Engineer: The target is a bacterial GST N-terminal domain-containing protein: MYATPIPIVYTLTTCPACESLRTAWSDQGIKFEERQVDQSQEWLDEALSYAGEVPITVYPDGKVEIGYADEIG

The starting binder is a nanobody: EVQLVESGGRLVRTGGSLRLSCAASGFTSSPNPMGWFRQAPGKEREVVAAIIVSTGVAWHADSVKGRFTISRDNAKNTVYLQMNSLKPEDTAVYYCAASLDESSLLGRFGYWGQGTQVTVSS

Modelled complex:
Amino acid sequence: MYATPIPIVYTLTTCPACESLRTAWSDQGIKFEERQVDQSQEWLDEALSYAGEVPITVYPDGKVEIGYADEIG
Amino acid sequence: EVQLVESGGRLVRTGGSLRLSCAASGFTSSPNPMGWFRQAPGKEREVVAAIIVSTGVAWHADSVKGRFTISRDNAKNTVYLQMNSLKPEDTAVYYCAASLDESSLLGRFGYWGQGTQVTVSS
């Protein structure tokens, strides 16, 4: 059984905007793959190819969003 | 008062090694991330390396990968830049930088040292 393509979100463990995203998307039932970049050099390298601040959301169609609800911190 | 103090910059020959230190003091909470930037004469300041101080996960610019290593000593609130195989192109003022912005990876470094000069002679 294959998963439906879902967004990837690069985060830091203690980022307020990341926590807001987690809470809101969990409440809305939105599925995503979280990559905590403070836990993985590979994920940090990936995130930095997009932006210098989290959260970074990469949608299956390639669209990239920086921040959440006009927050980037 | 908040301070970042770099040390260790000096003149070295091509192929040499040098270790820079950056001591952080006066912060009410530990800064995270920390990083090293450099600015050569007539050029824009560029990021060299950064570290998530809480976990030790590090990033290095492609121009220095394999030659430079950022590291930390959390007991001393200090980060280091070990520079090996130095080239004349590495000549620059090296700045330590820190963030208290919990969302920053390389973006919002709000605290900067005064810089330490590294000169690599041919």
């Amino acid at each position: 059984m294959y998963a439906t393509p879902i967004p990837i979100v690069y985060t830091l463990t203690t980022c307020p905007a990341c926590e807001s995203l987690r809470t809101a998307w969990s409440d809305q039932g939105i599925k995503f793959e979280e990559r905590q970049v403070d836990q993985s050099q590979e994920w940090l390298d990936e995130a930095l190819s997009y932006a210098g601040e989290v959260p970074i959301t990469v949608y299956p169609d390639g669209k990239v969003e920086i921040g959440y609800a006009d927050e980037i911190g | 008062e908040v301070q970042l103090v770099e040390s260790g910059g000096r003149l070295v020959r091509t192929g040499g090694s040098l270790r820079l230190s950056c001591a952080a003091s006066g912060f009410t909470s530990s800064p995270n991330p920390m990083g090293w930037f450099r600015q050569a004469p007539g050029k824009e300041r560029e990021v060299v390396a950064a570290i998530i101080v809480s976990t030790g996960v590090a990033w290095h610019a492609d121009s220095v990968k394999g030659r430079f290593t950022i590291s930390r000593d959390n007991a001393k609130n200090t980060v280091y830049l070990q520079m090996n195989s130095l080239k004349p192109e590495d000549t620059a003022v090296y700045y330590c930088a820190a963030s208290l912005d919990e969302s920053s990876l390389l973006g919002r470094f709000g605290y900067w040292g005064q810089g330490t000069q590294v000169t690599v002679s041919s």

Where do they meet?

Analyst: Every structure here, and every verdict on binding, comes from computation rather than measurement. Numbering runs sequentially along each chain, not by an antibody scheme. The binder's CDR2 loop lies against the target's helical stretch from D38 to L48. Its CDR3 loop forms backbone hydrogen bonds with target G52 and V54, and sets binder L105 among target L12, V37, L44, L48 and V54.

Engineer: Assume we introduce S to L at position 104, L to Y at 106 and G to L at 107. Is binding predicted to drop?

Analyst: Yes, sharply. In the parent, meaning the best design so far, binder L106 rests on target L48, and both L106 and G107 bond to the backbone of target G52. The variant has no reliable pose. Crowding is plausible, but no single mutation can be blamed.

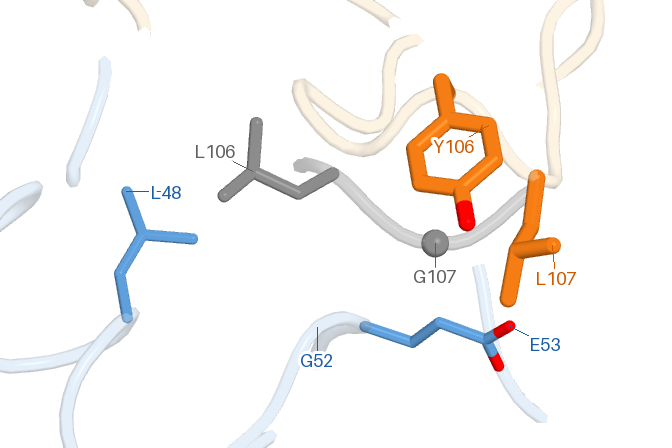
G to L at 107 and L to Y at 106 near target L48, G52 and E53, with old side chains gray, new ones orange and target residues blue. These views use one predicted model apiece and draw its polar contacts as dashes; the text counts only contacts that most of the models share.

Engineer: Do E to D at position 102, S to Y at 104 and L to I at 106 together raise, lower or preserve binding?

Analyst: They lower predicted binding greatly. Binder E102 lies against target P16 and binder L106 against target L48, while S104 only grazes the surface. Tyrosine may not fit there, but the variant cannot be placed confidently enough to tell.

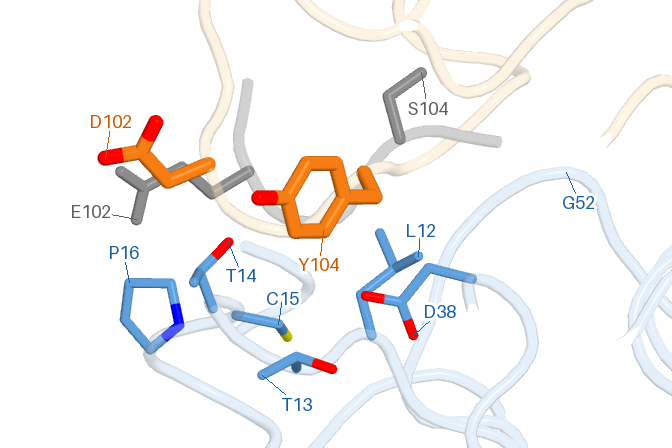
E to D at 102 and S to Y at 104, overlaid on the parent's pose near target L12, P16 and G52.

Engineer: With L to I at position 105, does the binder retain less affinity?

Analyst: No, it is predicted to hold more, and becomes the parent. Isoleucine keeps the backbone bond to target G52 and the packing with L12, L44, L48 and V54, losing V37. Its branch sits nearer the backbone, which may suit this hydrophobic pocket's shape.

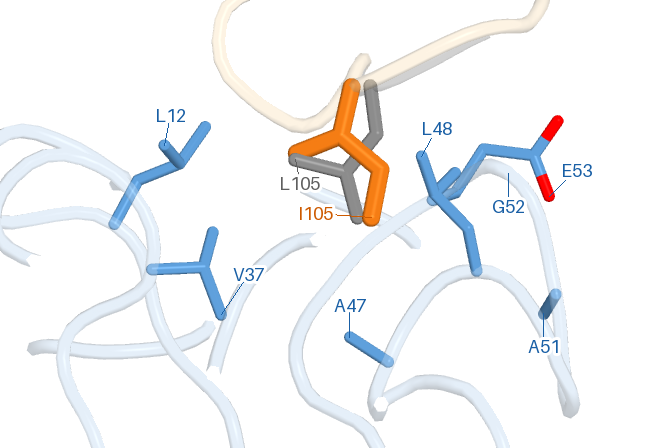
L to I at 105 among target L12, V37, L48 and G52.

Engineer: Is binding lost with E to Y at position 102, S to G at 103 and I back to L at 105?

Analyst: Yes, predicted binding declines. Tyrosine leaves target P16, and glycine keeps the backbone bond to target V54 but loses I72 and G73. Leucine regains target V37, while binder V57 loses target D38 and Q39. The reversion probably contributes, given the previous round.

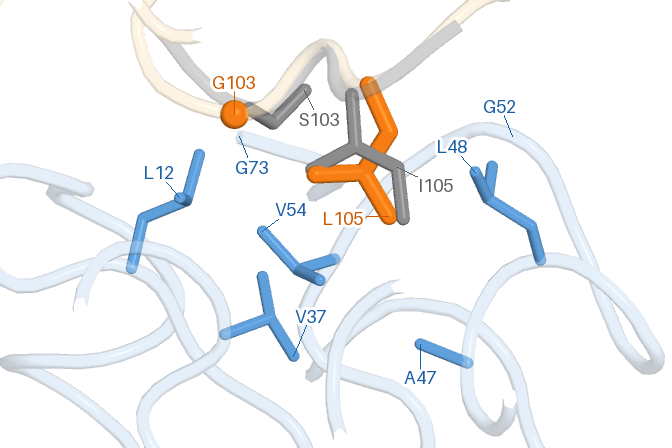
I to L at 105 and S to G at 103 near target L12, L48, V54 and G73.

Engineer: Does T to V at position 55 enhance affinity over the parent?

Analyst: No, predicted affinity is diminished. Valine still touches target D38 but lacks the hydroxyl to bond with its backbone, a likely cause. Binder V57 also loses target D38 and Q39, and a new bond from the backbone of binder A58 to target Q41 apparently cannot compensate.

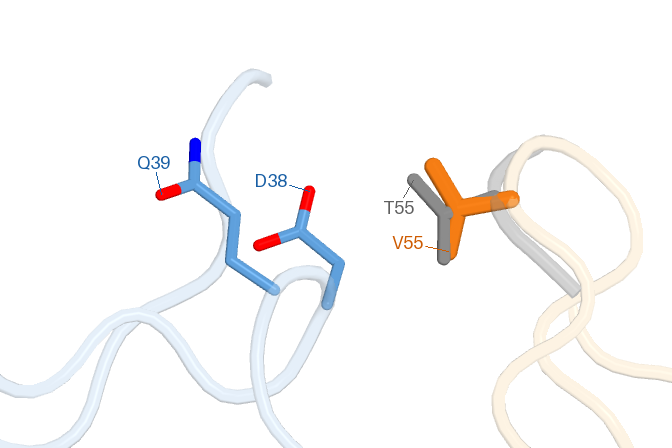
T to V at 55 beside target D38 and Q39.

Engineer: Does W to L at position 59 make this a weaker binder?

Analyst: Yes, far weaker in the prediction. Tryptophan lies against target L48, and with leucine no dependable pose emerges. The broad ring may provide coverage that a smaller side chain cannot.

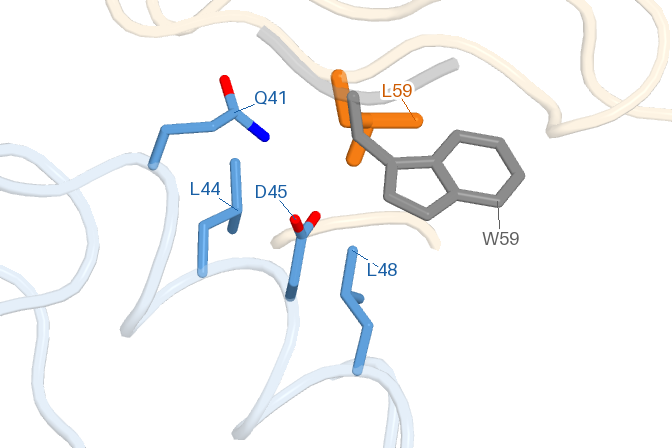
W to L at 59 near target L44, D45 and L48.

Engineer: Assume I to N at position 105. Is binding predicted to drop?

Analyst: Yes, steeply, and the binder has no convincing placement. Isoleucine sits among target L12, L44, L48 and V54, where a polar amide would probably give up water without finding good partners.

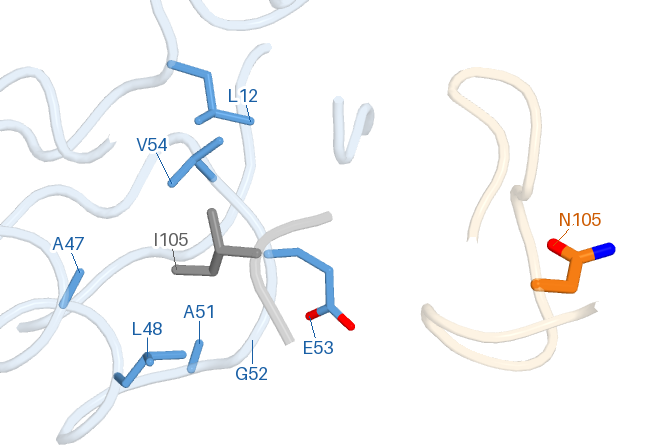
I to N at 105, overlaid on the parent's pose near target L12, L48 and V54.

Engineer: Does I to V at position 105 raise, lower or preserve binding?

Analyst: It lowers predicted binding. Valine keeps the backbone bond to target G52 and touches V37, but stops packing against G52. Since leucine also trails isoleucine, the pocket seems to favor both isoleucine's size and its branching.

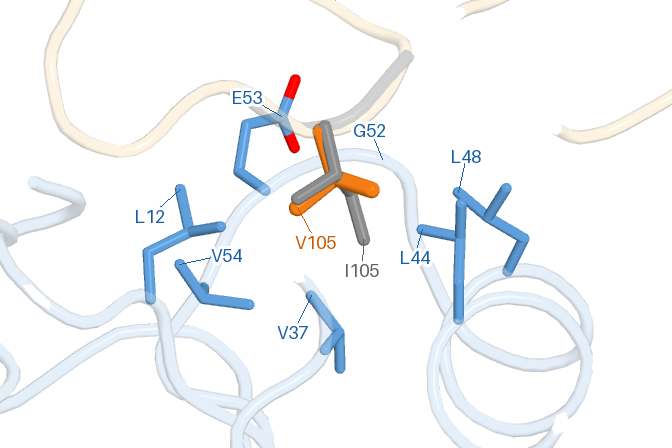
I to V at 105 among target V37, L44, L48 and G52.

Engineer: With S to Y at position 103, does the binder retain less affinity?

Analyst: Yes, much less is predicted. Serine pairs with the backbone of target V54 and fits against I72 and G73. The variant finds no trustworthy pose, suggesting too little room for a ring.

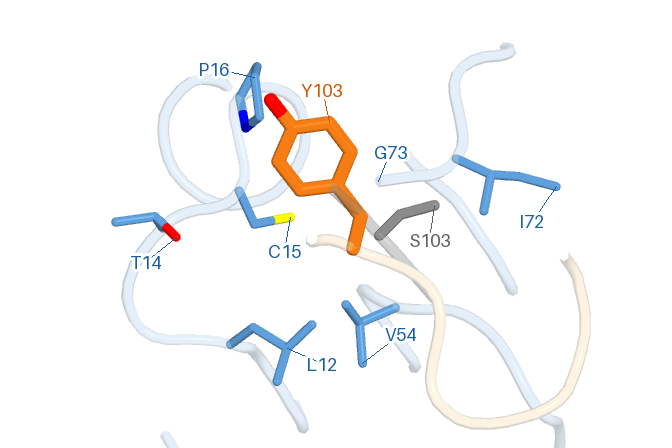
S to Y at 103 near target V54, I72 and G73.

Engineer: Is binding lost with D to Y at position 101, L to K at 106 and G to S at 107?

Analyst: Yes, computed binding falls heavily, leaving the pose uncertain. In the parent, D101 has no stable contact, G107 brushes target G52, and L106 covers target L48. A charge beside that leucine may be costly, though this round does not isolate it.

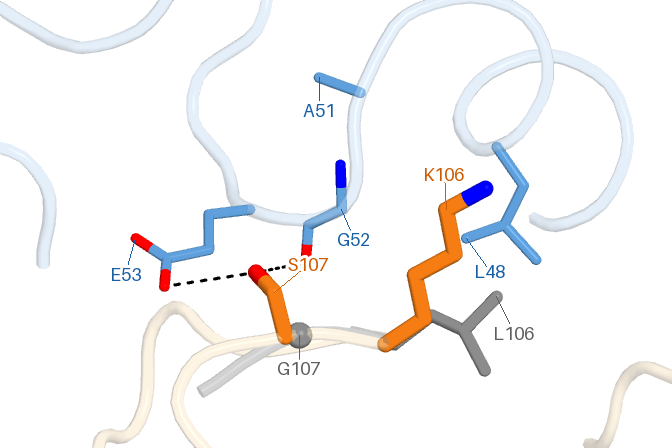
L to K at 106 and G to S at 107 near target L48, G52 and E53.

Engineer: Do E to Q at position 102, S to A at 104 and R to S at 108 enhance affinity?

Analyst: Yes, predicted affinity is enhanced, and all three carry forward. Glutamine keeps the contact with target P16, and alanine skims the surface as serine does. Position 108 trades a salt bridge with target E53 for a hydrogen bond, and binder D101 now sits near that same negative residue. These contacts do not explain the gain.

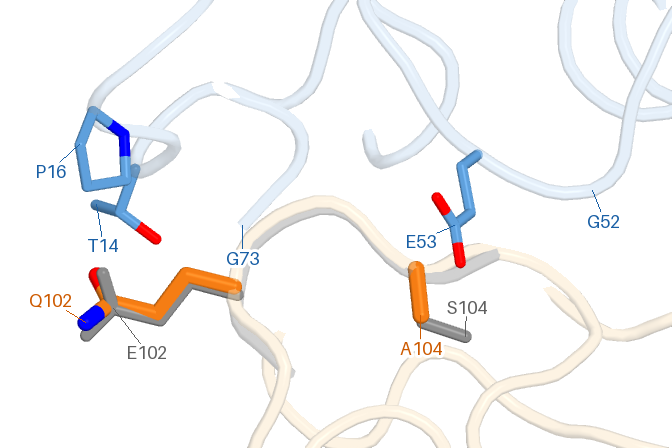
E to Q at 102 and S to A at 104 near target P16, G52 and E53.

Engineer: Does S to T at position 108 make it a weaker binder?

Analyst: Yes, it is predicted to be weaker. Serine's hydrogen bond to target E53 disappears, and threonine makes no lasting contact. Its extra methyl may turn the hydroxyl away.

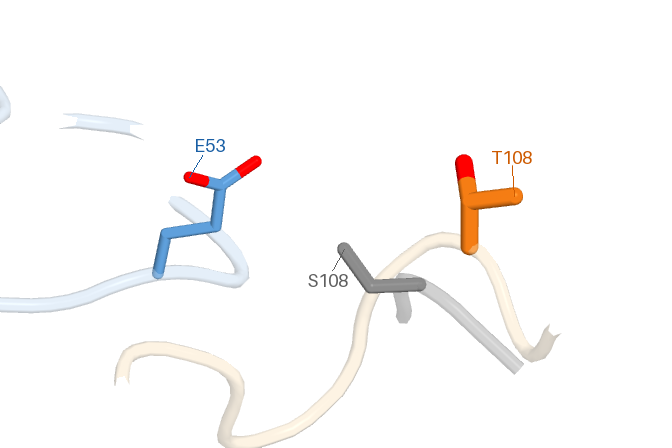
S to T at 108 beside target E53.

Engineer: Assume P to L at position 33. Is binding predicted to drop?

Analyst: No, it is predicted to rise, making this the parent. Neither residue at this CDR1 position steadily touches the target. However, binder I52 gains target V37 and L44, and binder I105 gains target A47, so the mutation may help neighboring loops settle.

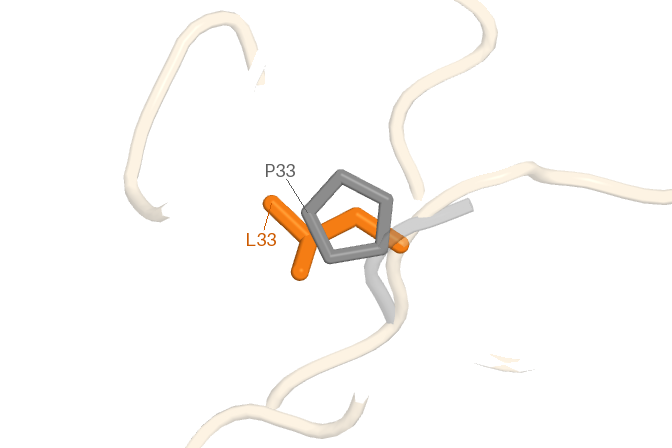
P to L at 33, with no target residue close enough to draw.

Engineer: Does D to N at position 101 raise, lower or preserve binding?

Analyst: It roughly preserves predicted binding, so the parent stays. The like-charge pairing with target E53 gives way to hydrogen bonds from binder N101 and S108. Tidier polar contacts bring no clear benefit here, perhaps because water competes for them.

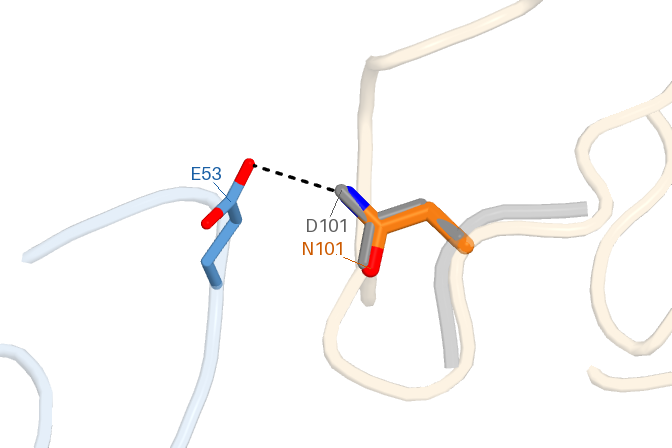
D to N at 101 beside target E53.

Engineer: With S to K at position 54, does the binder retain less affinity?

Analyst: No, about the same is expected, and the mutation is not kept. Serine has no consistent contact and lysine only brushes target T14, suggesting a peripheral position.

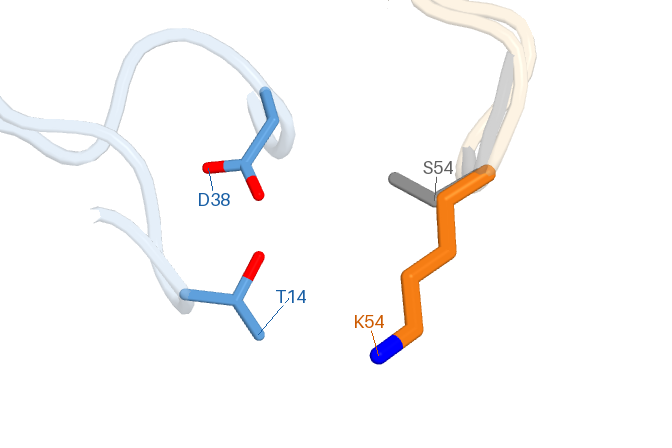
S to K at 54 near target T14 and D38.

Engineer: Is binding lost with I to L at position 52, S to F at 54 and V to A at 57?

Analyst: Yes, modelled binding declines. Leucine swaps target V37 for L12, and phenylalanine stays disengaged. Valine packs against target D38, Q39, Q41 and L44, a surface alanine scarcely reaches. That loss may matter, though the mutations are not separated.

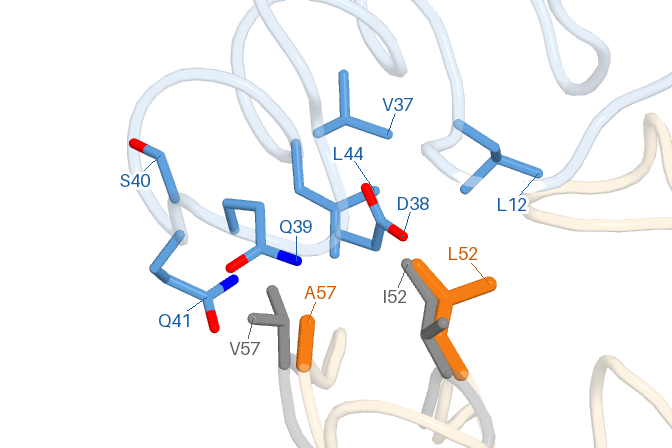
I to L at 52 and V to A at 57 near target L12, V37, D38, Q41 and L44.

Engineer: Which design comes out best overall?

Analyst: The one with P to L at 33, E to Q at 102, S to A at 104, L to I at 105 and R to S at 108. Its predicted binding is far better than the start's, with moderate confidence in the interface: EVQLVESGGRLVRTGGSLRLSCAASGFTSSPNLMGWFRQAPGKEREVVAAIIVSTGVAWHADSVKGRFTISRDNAKNTVYLQMNSLKPEDTAVYYCAASLDQSAILGSFGYWGQGTQVTVSS

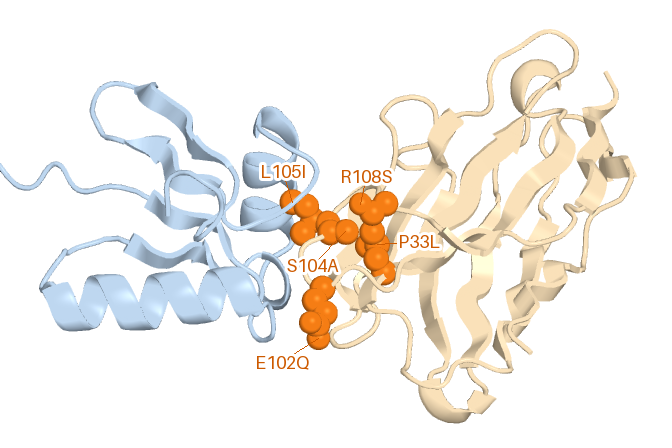
The final complex, with the target pale blue, the binder pale orange and side chains that differ from the start as orange spheres.

Engineer: What does this target want from a binder?

Analyst: The predictions favor isoleucine at binder position 105, in the pocket of target L12, L44, L48 and V54, with binder W59 and L106 covering target L48. Binder positions 103, 105 and 106 supply backbone bonds to target V54 and G52. In CDR2, the predictions favor threonine at 55 for the backbone of target D38, and probably branched hydrophobic residues at 52 and 57. Leucine at 33 seems to help indirectly, while binder Q102, A104 and S108 are supported as a set.

They disfavor a polar or smaller residue at 105, tyrosine at 103, leucine at 59, valine at 55 and threonine at 108. Bulk at 104 or 107 and charge at 106 also look risky, though that evidence comes only from combined mutations.